# Minibinder variants against a tetratricopeptide repeat protein

The target was a tetratricopeptide repeat protein from Alphaproteobacteria.

Target sequence: MLELVSEPDTINFGDLPEEIDALLQQGVAAYRRDHVRADRLFRQALAAAPQQLPTYFCLYKIHTYQGHLDEAKAVAELGLAEAARQAGWPADWRRWVPHDPLPDGAGRFALYTLKALAFIHLRNNDSTSAANMLGALRRLDPTGAVGWPVVAALAEGIGSE

Starting binder sequence: MTEKQKELLRVLKRFSKSFAKNGYTDEDVEEVKKELKKLTPEEIREVMAEANRLFKGFYDELE

A model of the two together, with the target as the first chain:
């Protein structure tokens, strides 16, 4: 069921090149009615500027929404890798260490994307992978700033049968 | 979706907005768990599929 929500047609992705922001906003406007066009626009942005993290977010969101879970996982993994590279973190999230205060920018995006991957794995019935990622997030983001505790509750609900 | 599923979805949506700013509290998580206990795993998976419709999660937090 859709809620009636009055919200702007655009998303503030932060400081992006104008060309990239325009592609992302067009894709966001398109995704509900024309998911092929939205994917194409986001992939165009990705090809033009693979360092722009919002593009990975847009891609894994539309594929998760559509139930294309293998594709959502693949692009979320690419975004995780790029965010880790930008943060100066190991590519292997299992080797990440906590930071205090919690990082901003690429580091925060990496943590958020790891949470998104846990959710994608739950959707894909891979509770083992999700549990491993959530365990890391409990250590890395103890205040729950990127929202992993709700995903952990969902994982527990699915598994407590 | 059943009424129990809709209630979980409402709780998740409300929690997601508040959660992005402040992290979580034990009470926040317990509210979600209370609604989860009313549902089967399959019903929970259906709600999860529905909950992922908004783009704004991460980027709402960045102001």
């Amino acid at each position: 069921m859709l809620e009636l929500v009055s919200e702007p047609d655009t998303i503030n992705f932060g400081d992006l090149p104008e060309e990239i922001d325009a592609l992302l906003q067009q894709g966001v406007a398109a995704y509900r009615r024309d998911h092929v066009r939205a994917d194409r626009l986001f992939r165009q942005a990705l090809a033009a500027a693979p360092q722009q993290l919002p593009t990975y977010f847009c891609l894994y969101k539309i594929h998760t929404y559509q139930g294309h879970l293998d594709e959502a996982k693949a692009v979320a993994e690419l975004g995780l890798a790029e965010a880790a590279r930008q943060a100066g973190w190991p590519a292997d999230w299992r080797r990440w260490v906590p930071h205090d205060p919690l990082p901003d920018g690429a580091g925060r995006f990496a943590l958020y994307t790891l949470k998104a991957l846990a959710f994608i794995h739950l959707r894909n019935n891979d509770s083992t992978s999700a549990a491993n990622m959530l365990g890391a997030l409990r250590r890395l983001d103890p205040t729950g700033a990127v929202g992993w505790p709700v995903v952990a509750a969902l994982a527990e609900g699915i598994g407590s049968e | 979706m059943t009424e129990k599923q809709k209630e979980l979805l409402r709780v998740l949506k409300r929690f997601s907005k508040s959660f992005a700013k402040n992290g979580y509290t034990d009470e926040d998580v317990e509210e979600v768990k209370k609604e989860l206990k009313k549902l089967t795993p399959e019903e929970i998976r259906e709600v999860m599929a529905e909950a992922n419709r908004l783009f704004k999660g991460f980027y709402d937090e960045l102001e």

All structures and binding outcomes described here were predicted computationally, and none was measured.

## The binder's helices and tail end

The Met48Tyr variant scored far below the starting design. From binder helix 3, Met48 had nestled among target Phe119, Leu122, Arg123, Leu154 and Ile158, whereas the tyrosine variant could not be placed reliably. This largely hydrophobic site probably suited a flexible methionine better than a rigid ring with a polar tip.

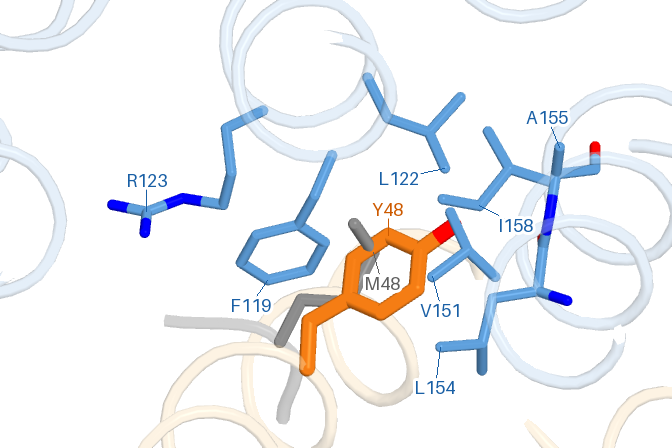
Met48Tyr, with the old side chain in gray, the new in orange and target residues, including Phe119, Leu122 and Leu154, in blue. Each close-up shows one of several predicted models, with close polar atoms joined by dashes; the text goes by what most predictions agree on, which may be fewer bonds.

Glu63His scored about level with the starting design and was not kept. The terminal glutamate had no steady partner, while histidine lay against target Asn12. Binder Asn52 gained hydrogen bonding with target Lys61, but binder Phe58 lost target Phe109.

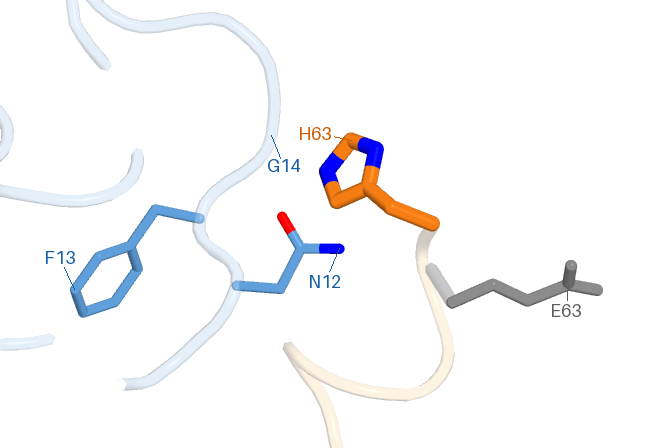
Glu63His with target Asn12, Phe13 and Gly14.

Leu36Trp was expected to hurt binding severely. Leu36, in binder helix 2, had rested on target Ala153 and Leu154, and no dependable complex emerged with tryptophan. The indole was probably too large for this close approach between helices.

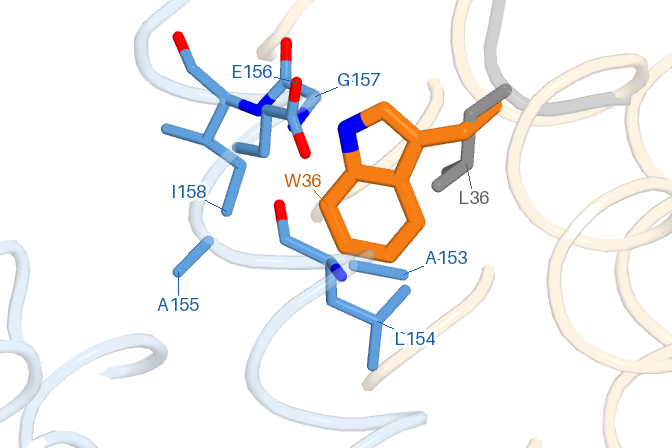
Leu36Trp, laid onto the starting pose, with target Ala153, Leu154 and Gly157.

Phe15Trp+Ala20Trp underperformed the starting design in silico by a wide margin. In binder helix 1, Phe15 had made no persistent target contact and Ala20 had only grazed target Ala145. The variant's binding mode was uncertain, and added bulk at either position could have been responsible.

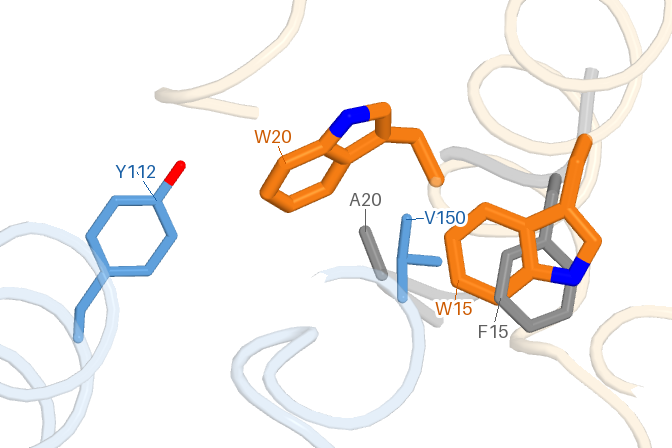
Phe15Trp+Ala20Trp with target Tyr112 and Val150.

Arg53Lys left predicted binding essentially unchanged and was not adopted. Arginine in binder helix 3 had leaned on target Tyr65, which lysine scarcely reached, suggesting that this packing contributed little.

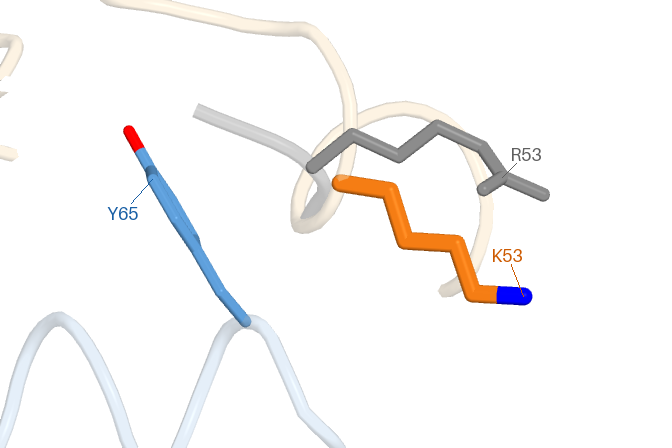
Arg53Lys with target Tyr65, the old binder laid onto the new pose.

Pro41Trp+Glu61Trp was expected to be a much weaker binder than the starting design. Pro41, at the start of binder helix 3, had contacted target Ile158 and Glu161, while Glu61, in the binder's C-terminal tail, had brushed target Tyr112. The variant gave no trustworthy pose, and the effects of the tryptophans could not be separated.

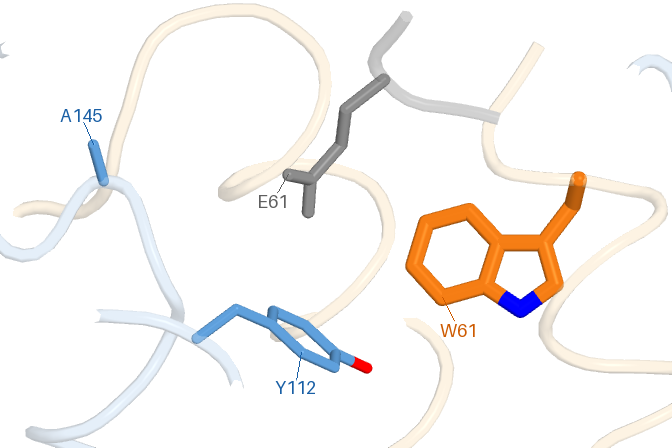
Glu61Trp, laid onto the starting pose, with target Tyr112 and Ala145.

## The binder's loops and their neighbors

Glu61Val scored above the starting design and became the running best. Valine made no steady target contact, but the pose shifted. Binder Tyr24 gained a hydrogen bond to the backbone of target Gly144, binder Asn52 met target Arg123, and the backbone of binder Lys56 hydrogen-bonded to target Tyr31. The binder gave up its Lys33 salt bridge to target Glu156, along with the packing of Asn52 and Arg53 against target Thr64 and Tyr65, respectively. The benefit therefore appeared indirect, perhaps because removing a charge let the tail settle differently.

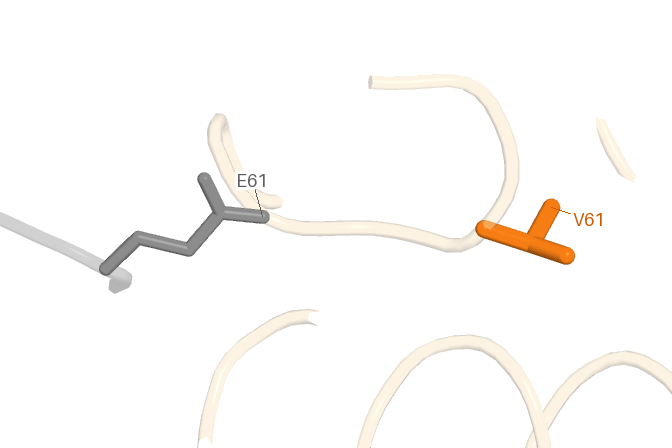
Glu61Val, the old binder laid onto the new pose, with no target residue near enough to be drawn.

Adding Lys33Arg+Lys56Leu gave a variant that scored far below the running best. In binder helix 2, Arg33 exchanged packing against target Ala153 for a salt bridge with target Glu156. In the tail, Leu56 met target Phe119 and lost the backbone hydrogen bond to target Tyr31. The pose moved, separating binder Tyr24, Gly57 and Leu62 from their interactions with target Gly144, Tyr65 and Phe119, respectively. These losses may have outweighed the gains, although neither mutation was tested alone.

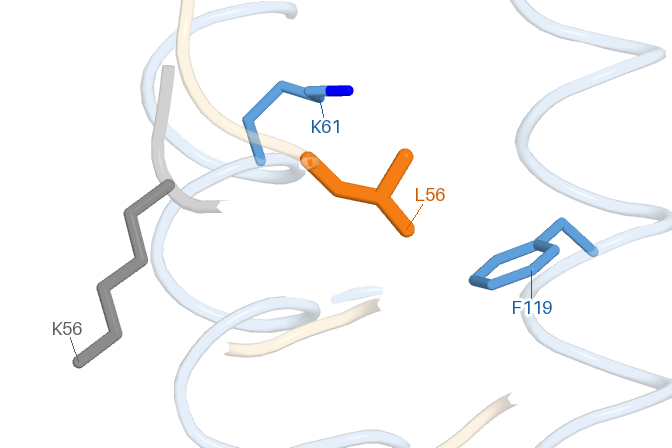
Lys56Leu with target Lys61 and Phe119, the old binder laid onto the new pose.

In silico, Leu62Trp greatly underperformed the running best. Leucine in the tail had packed against target Phe119, whereas tryptophan found no stable partner, and binder Asn52 also lost hold of that ring. The space beside target Phe119 apparently accepted an aliphatic side chain more readily than a broad indole.

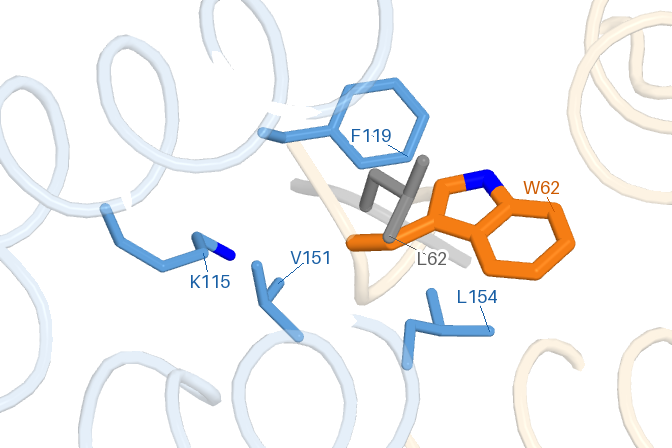
Leu62Trp with target Lys115, Phe119, Val151 and Leu154.

Tyr24Val was expected to be a weaker binder than the running best. In the loop following binder helix 1, valine preserved the packing against target Gly147 and Pro149 but lost the hydrogen bond to the backbone of target Gly144. The missing hydroxyl was a plausible cause, and a new contact between binder Phe58 and target Phe42 did not compensate.

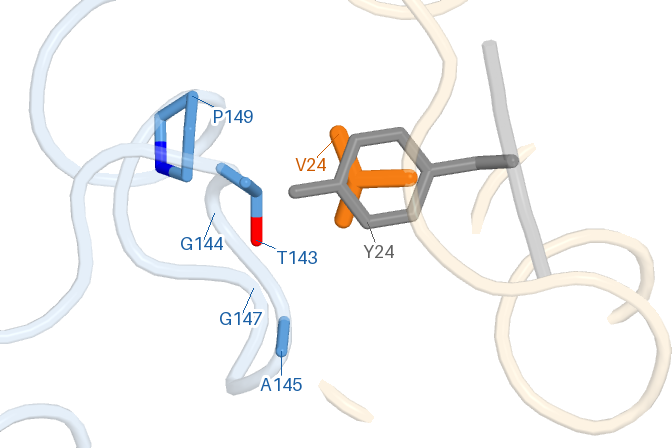
Tyr24Val with target Gly144, Gly147 and Pro149.

Met48Tyr+Glu63Phe scored far below the running best. Binder Tyr48 hydrogen-bonded to the backbone of target Leu122 and retained target Arg123 and Ile158, but lacked methionine's packing against target Phe119 and Leu154. Binder Phe63 traded target Lys61 for target Thr64, Tyr65 and Phe119, while binder Lys56 and Leu62 lost target Tyr31 and Phe119, respectively. The earlier result for Met48Tyr alone made it the likelier cause, leaving the effect of phenylalanine unresolved.

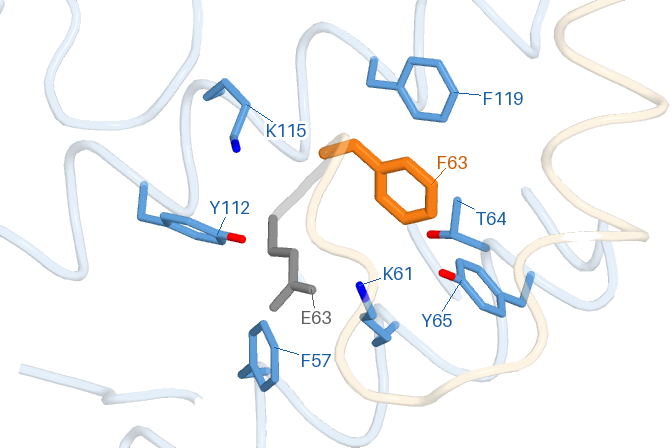
Glu63Phe with target Lys61, Thr64, Tyr65 and Phe119.

Phe58Leu was expected neither to help nor to hurt appreciably, and phenylalanine was retained. In the shifted pose, this tail residue had occupied a pocket formed by target Ile11, Val28, Tyr31, Phe57, Cys58, Lys61 and Ile62. Leucine kept only target Val28, Lys61 and Ile62. A smaller hydrophobic group seemed sufficient, possibly aided by new contacts from binder Asn52 to target Tyr65 and from binder Tyr59 to target Val28.

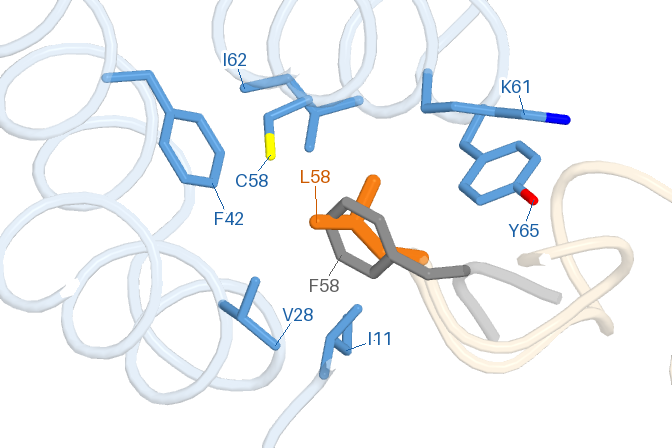
Phe58Leu with target Ile11, Val28, Lys61 and Ile62.

Glu63Val outperformed the running best in silico and was carried forward with Glu61Val. Glutamate had lain against target Lys61, with a backbone hydrogen bond to target Tyr112. Valine instead sat among target Tyr60, Thr64, Tyr65, Ala116, Phe119 and Ile120, a mostly nonpolar pocket where a carboxylate would probably have been costly to bury. Binder Val61 also reached target Gly147, and binder Lys56 gained contacts with target Arg32 and Tyr65.

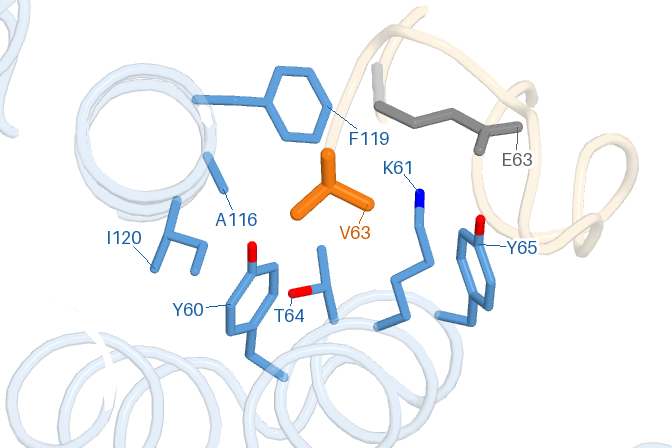
Glu63Val with target Tyr60, Thr64, Ala116, Phe119 and Ile120, the old binder laid onto the new pose.

## Binder helices 1 and 3 and the middle of the tail

Ile44Leu was expected to weaken binding sharply relative to the running best. From binder helix 3, both isomers lay against target Gly157 and Ile158, so the contacts did not explain the result. The position of the side-chain branch may have mattered to the fit.

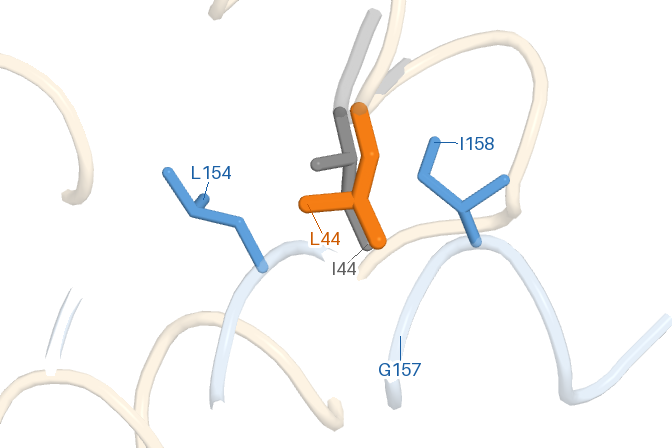
Ile44Leu with target Leu154, Gly157 and Ile158.

Phe15Val+Tyr59Thr scored above the running best and replaced it. In the current pose, binder Phe15 had packed against target Val150, which valine only skimmed. Binder Tyr59 had engaged target Glu7, Pro8 and Ile11, whereas threonine made only glancing contact with target Tyr65. Meanwhile, binder Phe58 gained packing against target Phe42 and Ile62, and binder Asn52 against target Tyr65, although binder Lys56 lost its backbone hydrogen bonds to target Tyr31 and Arg32. Smaller side chains may have let other residues seat better, but neither mutation could be credited alone.

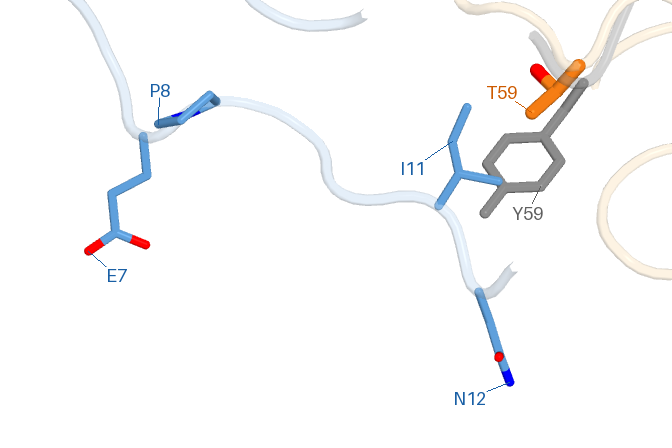
Tyr59Thr with target Glu7, Pro8, Ile11 and Asn12.

With Phe19Trp+Arg53Phe, the binder heavily underperformed the running best in silico. In binder helix 1, Trp19 kept target Tyr112 and Val146 and hydrogen-bonded to the backbone of target Ala145, but lost target Gly147. Binder Phe53, like the arginine before it, hardly reached target Tyr65. Binder Asn52 and Lys56 lost their packing against target Phe119 and Tyr31, respectively, suggesting a wider disturbance that either mutation could have caused.

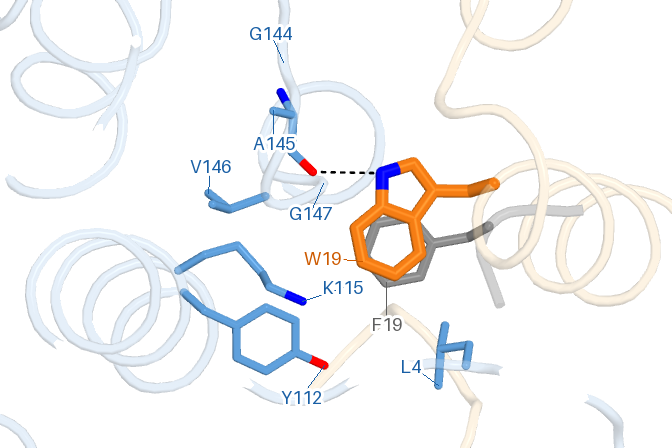
Phe19Trp with target Tyr112, Ala145, Val146 and Gly147.

## The interface as a whole

The best design overall carried Phe15Val+Tyr59Thr+Glu61Val+Glu63Val. It scored far above the starting design, and its interface was predicted with confidence.

Final binder sequence: MTEKQKELLRVLKRVSKSFAKNGYTDEDVEEVKKELKKLTPEEIREVMAEANRLFKGFTDVLV

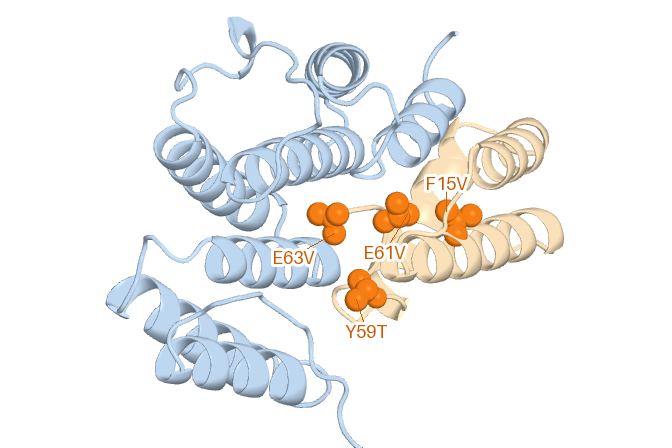
The final complex, with the target in pale blue, the binder in pale orange and the side chains that differ from the start as orange spheres.

On the binder's helices, the predictions favored closely fitted, nonaromatic hydrophobic residues: Leu36, Ile44 and Met48 along the target helix spanning Ala153 to Ile158, with the methionine also reaching target Phe119. At the target loop from Gly144 to Gly147, they favored a hydrogen-bonding tyrosine at binder position 24, with binder Phe19 retained alongside.

In the tail, the predictions favored phenylalanine or leucine at position 58 for the pocket around target Val28 and Ile62, valine over glutamate at 61, leucine at 62 against target Phe119, and valine at 63 for the pocket around target Ala116 and Ile120. Smaller residues at binder positions 15 and 59 were favored as a pair.

The main thing to avoid was added aromatic bulk, since every variant that introduced tryptophan, tyrosine or phenylalanine scored far lower, although several carried paired mutations. The predictions also disfavored leucine at binder position 44, and a new salt bridge or hydrogen bond was not enough in variants that disturbed the binder's packing around target Phe119.